# Fitting a nanobody to a Rap1a/Tai family immunity protein

A loop tyrosine, flanked by helical residues, marks the site this nanobody faces on a Rap1a/Tai family immunity protein from Terasakiella pusilla.

Target sequence: MTVKILGAALLAATLTLGVTQDAAAQQKSNPFKTGGDLAHACAYYRADPSALTPLQLIQMSICTAYLSGATEMYATIDEDLKKKDICFPKNISFNNKGLANMYLNTAYEYPALAGFPLRDAVYNALSVNFPCEN

Starting nanobody: QVQLAETGGGLVQPGGARTLSCAASESVSSIFVMGWYRQAPGKPRELVAEIFRTDRTYYGDSLKGRFTISRDNAANTVNLQMNNLAPEDTALYYCNAILLARGGRYNYWGQGTQVTVSS

This is the structural model for those sequences.
């Protein structure tokens, strides 16, 4: 990308500065470390889709990428673990809005999740929504 | 059915410390959330502290960092260390446990243990 900057220094400099400044601003303004950050990202699934900005659509994608990745990982490794805390129904199919609403409802029920690291917040949310038979 | 038994209550001087223990009939390492609530006369029951199966903790707003919840897997208890006690901490302290099962969430309560801070 930067290899051809020398041949278009005037244009490349302005384009490079604009892109890097926008990327830095986005990185500074959108933390993604806690269950509260995940709830913020997932909340856009409850808004009018026609009213969302491109940055808000990115938040929606972050929500479902994290949740669908976590559910797929737990579904894949659960047979290798001797202790299970999360038990998915057989033939379950997840849709993005359903995963977002599952997490949001759980975060409302358990305000403690807002301060937890993402892994712990999602683990607890999945445990609540997909408990194992005892 | 989970049974919870609180111990450690009693009379304590202002500024003193006390540890409450909650013994459970199920393994405390497998219970989704265990916690302590308290109720003073004429007041609603309020959350004191809770500990999740992941060892993450959460505290009620009014405690000002004076209380610490922990899980002791060897003793099969969940403990509440209370420091710098004041008369406003006088209450009946209840242990709570939330179990997860396919039918939903099941809440269990202990009988409570009285903590009285005398002036």
């Amino acid at each position: 990308m930067t290899v051809k900057i020398l041949g278009a220094a005037l244009l490349a400099a302005t384009l490079t500065l604009g892109v890097t400044q926008d990327a830095a601003a986005q990185q500074k303004s959108n933390p993604f470390k806690t269950g509260g950050d995940l709830a913020h990202a997932c909340a856009y699934y409850r808004a009018d889709p026609s009213a969302l900005t491109p940055l808000q659509l990115i938040q929606m994608s972050i929500c479902t990428a994290y949740l669908s990745g976590a559910t797929e990982m737990y579904a894949t490794i659960d047979e290798d673990l001797k202790k299970k805390d999360i038990c998915f129904p057989k033939n379950i199919s997840f849709n993005n809005k359903g995963l977002a609403n599952m997490y949001l409802n759980t975060a409302y029920e358990y305000p403690a999740l807002a301060g937890f690291p993402l892994r712990d917040a999602v683990y607890n949310a999945l445990s609540v929504n997909f408990p194992c038979e005892n | 059915q989970v049974q919870l038994a609180e111990t450690g209550g009693g009379l304590v001087q202002p500024g003193g410390a006390r540890t409450l223990s909650c013994a459970a009939s199920e393994s405390v390492s497998s219970i989704f959330v265990m916690g302590w609530y308290r109720q003073a006369p004429g007041k609603p029951r309020e959350l004191v502290a809770e500990i999740f199966r992941t060892d993450r903790t959460y505290y009620g707003d009014s405690l000002k960092g004076r209380f610490t919840i922990s899980r002791d897997n060897a003793a099969n208890t969940v403990n509440l260390q209370m420091n710098n006690l004041a008369p406003e901490d006088t209450a009946l302290y209840y242990c709570n446990a939330i179990l997860l099962a396919r039918g939903g969430r099941y809440n269990y309560w202990g009988q409570g243990t009285q903590v009285t801070v005398s002036s």

All structures and binding outcomes here come from computed models rather than measurements. Each round mutates the template, the best design so far, which changes only when a variant outranks it. Mutated residues are always the binder's, and their contact partners, including that tyrosine, Tyr110, are the target's.

## Round 1

What does glycine do in place of Arg102, a CDR3 residue salt-bridged to target Glu133?

Prediction: Predicted binding is much weaker, and no reliable complex emerges. This template probably gains nothing to offset the lost charge pair.

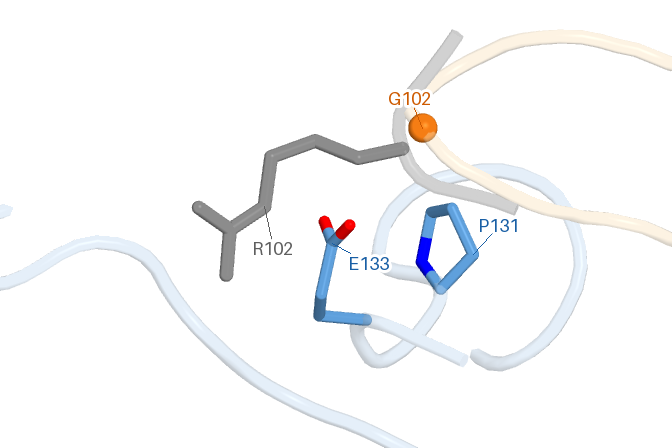
Glycine (orange) in place of Arg102 (gray), with target Pro131 and Glu133 (blue). The close-ups each come from a single predicted structure, whose polar contacts are dashed; the text counts only contacts that most of the models share.

## Round 2

In CDR2, Arg56 lies against target Phe116 and Pro117 and forms a salt bridge with Asp120. How does valine fare in its place?

Prediction: The mutation is computed to be strongly unfavorable. A likely reason is that valine offers Asp120 no polar partner.

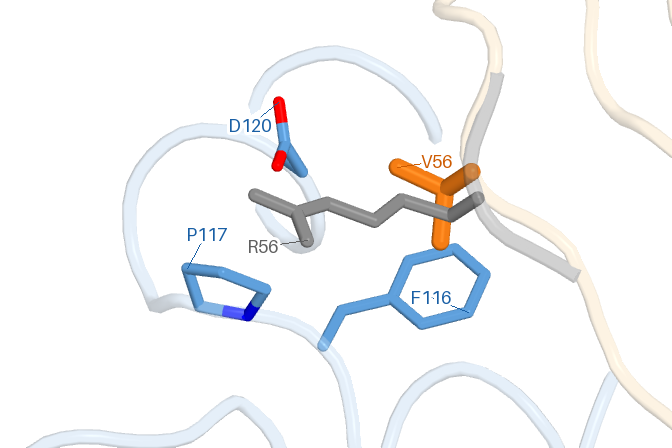
Valine in place of Arg56, with target Phe116, Pro117 and Asp120.

## Round 3

What about glutamine in place of Phe32, which reaches from CDR1 to target Tyr110, Asn124 and Val128?

Prediction: This is expected to hurt badly. A flexible amide presumably covers this largely nonpolar patch less well than a ring.

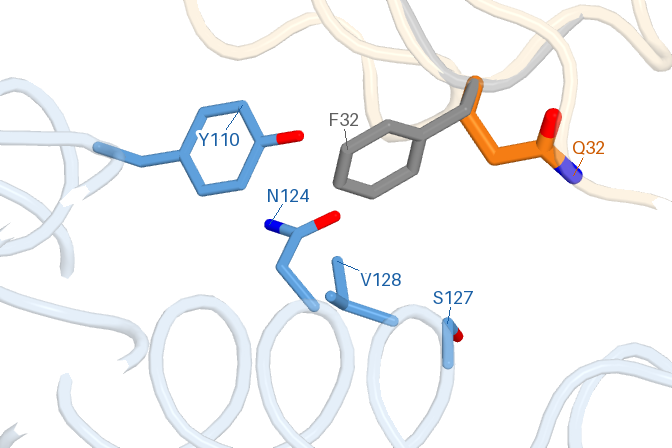
Glutamine in place of Phe32, with target Tyr110, Asn124 and Val128.

## Round 4

What follows from phenylalanine in place of both Arg56, the partner of Asp120, and Ile98, which grazes Tyr110?

Prediction: The variant is predicted to bind far worse. Either lost polarity or added bulk could be responsible.

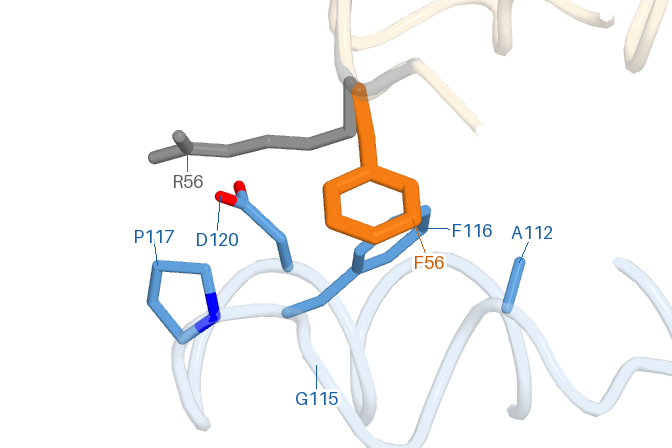
Phenylalanine in place of Arg56, with target Phe116, Pro117 and Asp120.

## Round 5

Binder Phe52 contacts Tyr110, Ala112 and Phe116, while Arg105 touches Val128 and pairs with Glu109. What happens with tyrosine in place of Phe52 and methionine in place of Arg105?

Prediction: Together they are predicted to be highly deleterious. Methionine cannot keep the salt bridge, though this round alone cannot assign blame.

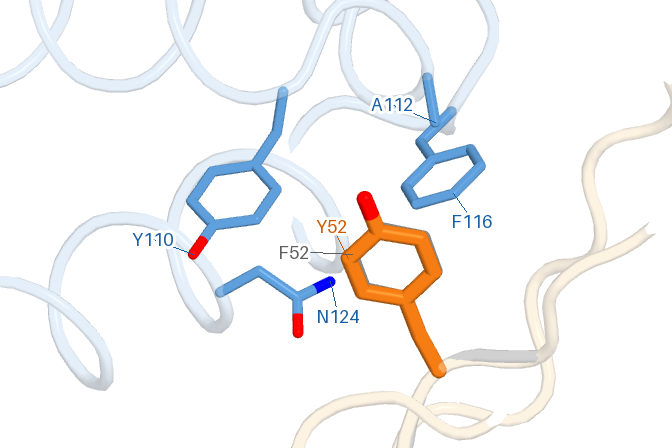
Tyrosine in place of Phe52, with target Tyr110, Ala112 and Phe116.

## Round 6

And tyrosine alone in place of Phe52, the ring against Tyr110, Ala112 and Phe116?

Prediction: Predicted binding is stronger, and Tyr52 enters the template. It packs against Ala112 and Phe116, but no new contact explains the gain. By inference, losing Arg105 to methionine caused the previous setback.

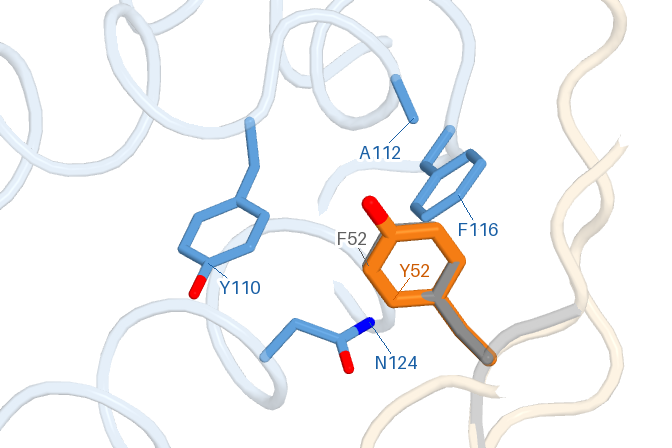
Tyrosine in place of Phe52, with target Ala112, Phe116 and Asn124.

## Round 7

How does glycine do in place of Tyr52, which rests on Ala112 and Phe116?

Prediction: It is computed to be very unfavorable. Removing the ring probably leaves both target residues uncovered.

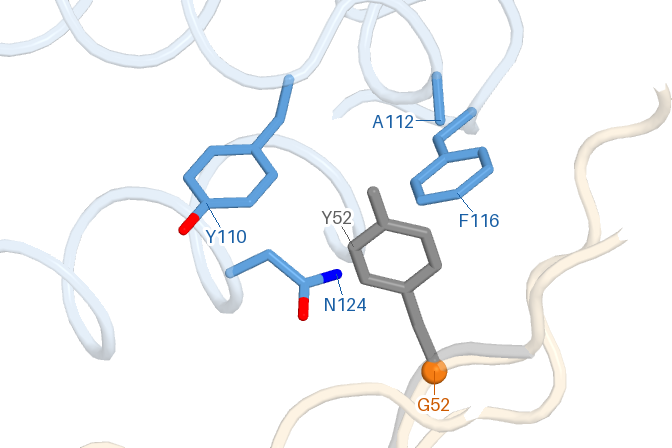
Glycine in place of Tyr52, with target Ala112 and Phe116.

## Round 8

What about methionine in place of both Tyr52, on Ala112 and Phe116, and Leu100, on Ser127 and Val128?

Prediction: The pair is expected to hurt greatly. Methionine is hydrophobic, so shape may matter at one or both positions.

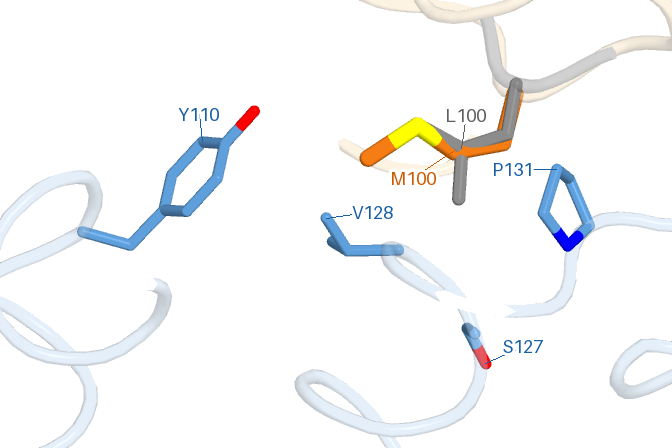
Methionine in place of Leu100, with target Ser127 and Val128.

## Round 9

Binder Tyr58 leans on Pro111 and Ala112. What does threonine do in its place?

Prediction: The design is predicted to bind much worse. Threonine is plausibly too short to cover this helical surface.

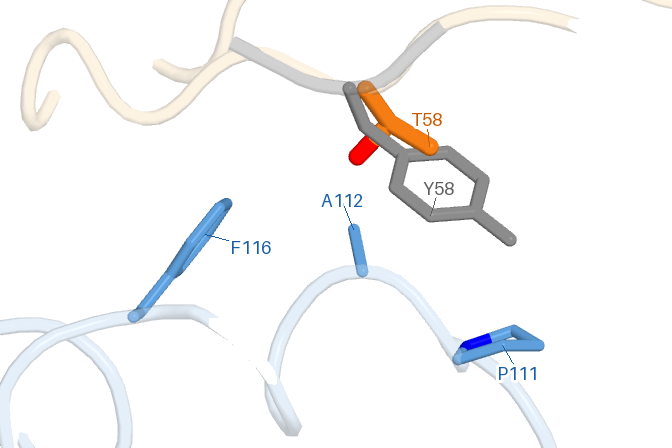
Threonine in place of Tyr58, with target Pro111 and Ala112.

## Round 10

What comes of leucine in place of Val33, which has no consistent target contact, plus glycine in place of Arg102, the partner of Glu133?

Prediction: The combination is predicted to be beneficial, and both mutations join the template. Leu33 reaches Tyr110, while binder Gly102 and Gly103 form backbone-to-backbone hydrogen bonds with target Glu133 and Cys132, respectively. Binder Phe32 trades Tyr110 for Ser127, and binder Arg53 stops packing against Asp85.

Glycine's flexibility may let CDR3 lie along the target backbone. Given round 1, it seems to need support from Leu33, Tyr52 or both.

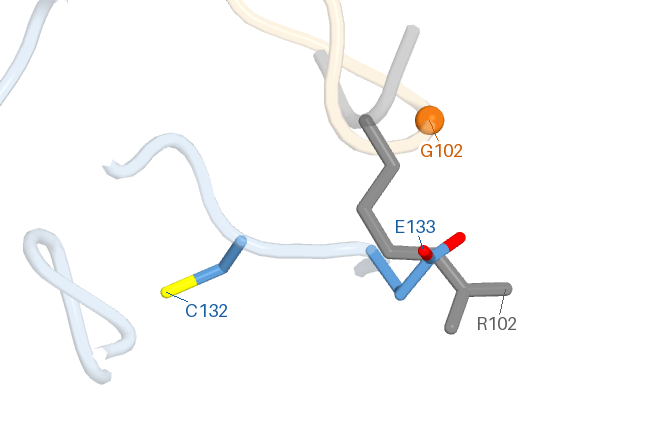
Glycine in place of Arg102, with target Cys132 and Glu133.

## Round 11

What if phenylalanine returns in place of Tyr52, against Ala112 and Phe116?

Prediction: Predicted binding is far weaker. As in round 6, the hydroxyl appears to matter, though the contacts do not show why.

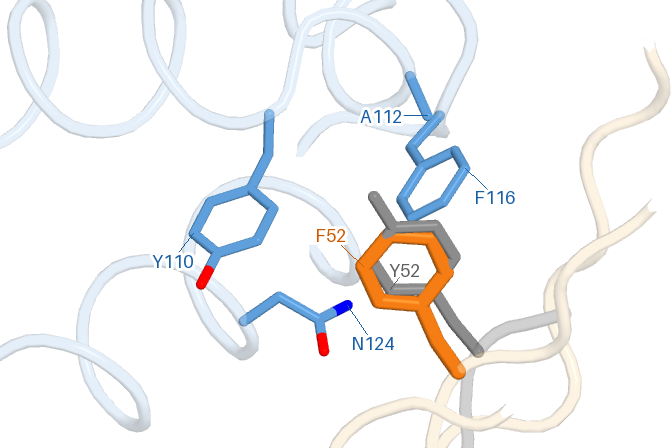
Phenylalanine in place of Tyr52, with target Ala112 and Phe116.

## Round 12

How does phenylalanine fare by itself in place of Ile98, which only brushes Tyr110?

Prediction: It is predicted to be severely deleterious. The space beside Tyr110 may be too tight for another ring.

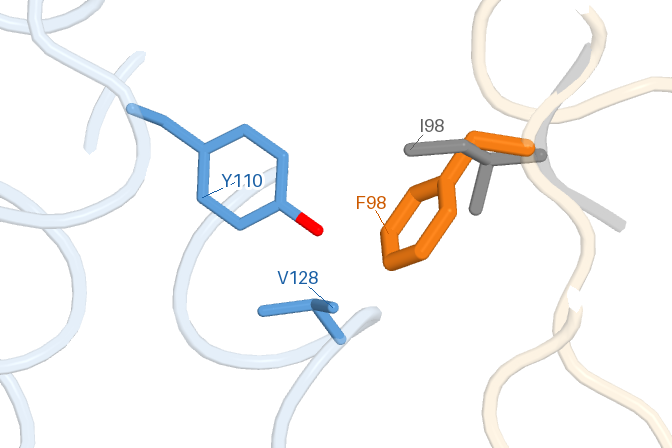
Phenylalanine in place of Ile98, with target Tyr110 and Val128.

## Round 13

Binder Tyr52 covers Ala112 and Phe116, while Arg56 pairs with Asp120 but sits near the target's like-charged Arg119. What about histidine in place of each?

Prediction: This variant is predicted to bind far worse. Histidine may cover less surface than Tyr52 or meet Asp120 poorly; the two effects cannot be separated.

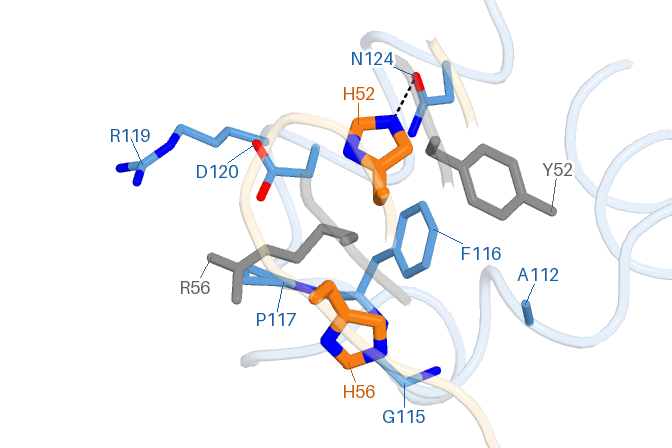
Histidine in place of Tyr52 and Arg56, with target Phe116, Arg119 and Asp120.

## Round 14

What happens with serine in place of Leu100, which contacts Ser127 and Val128, and leucine in place of Gly104, which skims Pro131?

Prediction: These mutations are computed to be strongly unfavorable. Serine may sacrifice nonpolar packing, or leucine may distort the loop.

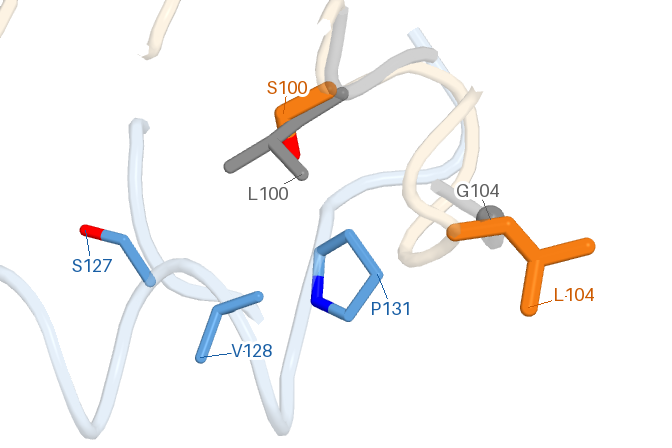
Serine in place of Leu100 and leucine in place of Gly104, with target Ser127, Val128 and Pro131.

## Round 15

What about glutamine in place of Leu33, on Tyr110, with glutamate in place of Tyr58, on Pro111 and Ala112?

Prediction: They are expected to hurt substantially. Both bring strongly polar groups to largely nonpolar surfaces, so either could be responsible.

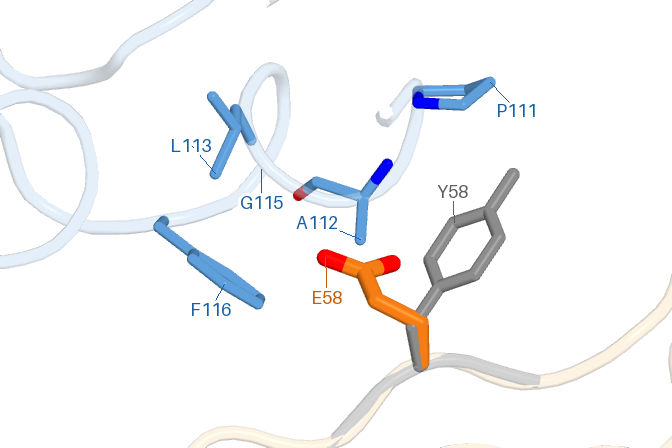
Glutamate in place of Tyr58, with target Pro111 and Ala112.

## Round 16

How does asparagine fare in place of Arg56, which touches Phe116 and Pro117 and pairs with Asp120 near target Arg119?

Prediction: It is computed to be favorable and enters the template. Asn56 keeps contact with Phe116 and hydrogen-bonds to Asp120, probably satisfying the acid without repelling Arg119. Binder Thr54 gains packing against Asp120 and a hydrogen bond to Asn124. Binder Phe32 regains Tyr110, while Tyr58 leaves Pro111.

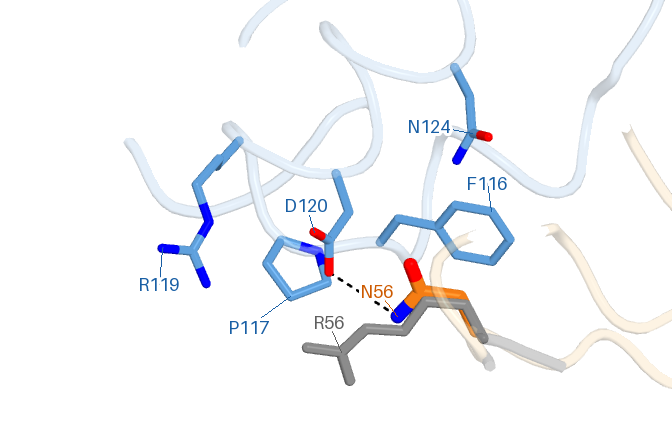
Asparagine in place of Arg56, with target Phe116, Arg119 and Asp120.

## What this target wants

The best design carries Leu33, Tyr52, Asn56 and Gly102. Its interface is confidently modelled, and it is predicted to bind far better than the starting nanobody.

Final nanobody: QVQLAETGGGLVQPGGARTLSCAASESVSSIFLMGWYRQAPGKPRELVAEIYRTDNTYYGDSLKGRFTISRDNAANTVNLQMNNLAPEDTALYYCNAILLAGGGRYNYWGQGTQVTVSS

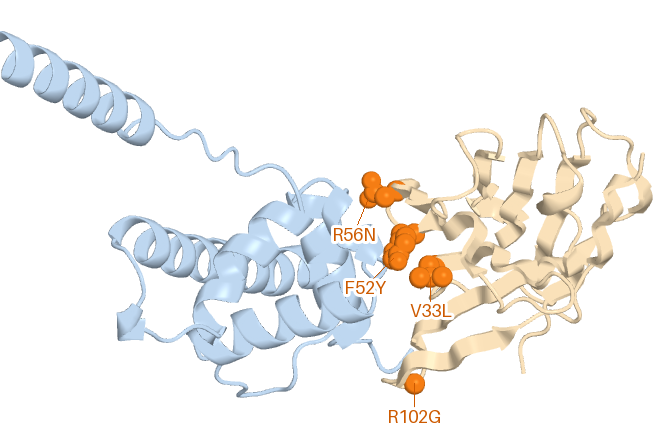
The final complex, with the target pale blue, the binder pale orange and the mutated side chains as orange spheres.

The predictions favor nonpolar cover over target Tyr110 and Val128, supplied by a ring at binder position 32, leucines at 33 and 100, and isoleucine rather than phenylalanine at 98. Around target Ala112 and Phe116, they favor tyrosines at binder positions 52 and 58.

For polar contacts, they favor a short, neutral hydrogen-bond donor at 56 facing Asp120, and arginine at 105 facing Glu109. Glycine at 102 suits backbone pairing with Glu133 when Leu33 and Tyr52 accompany it. Evidence for positions 33 and 100 is less direct, since neither is mutated alone.

The predictions disfavor shrinking the contacting rings, removing the hydroxyl of Tyr52, and offering the target's Asp120 or Glu109 only a nonpolar side chain.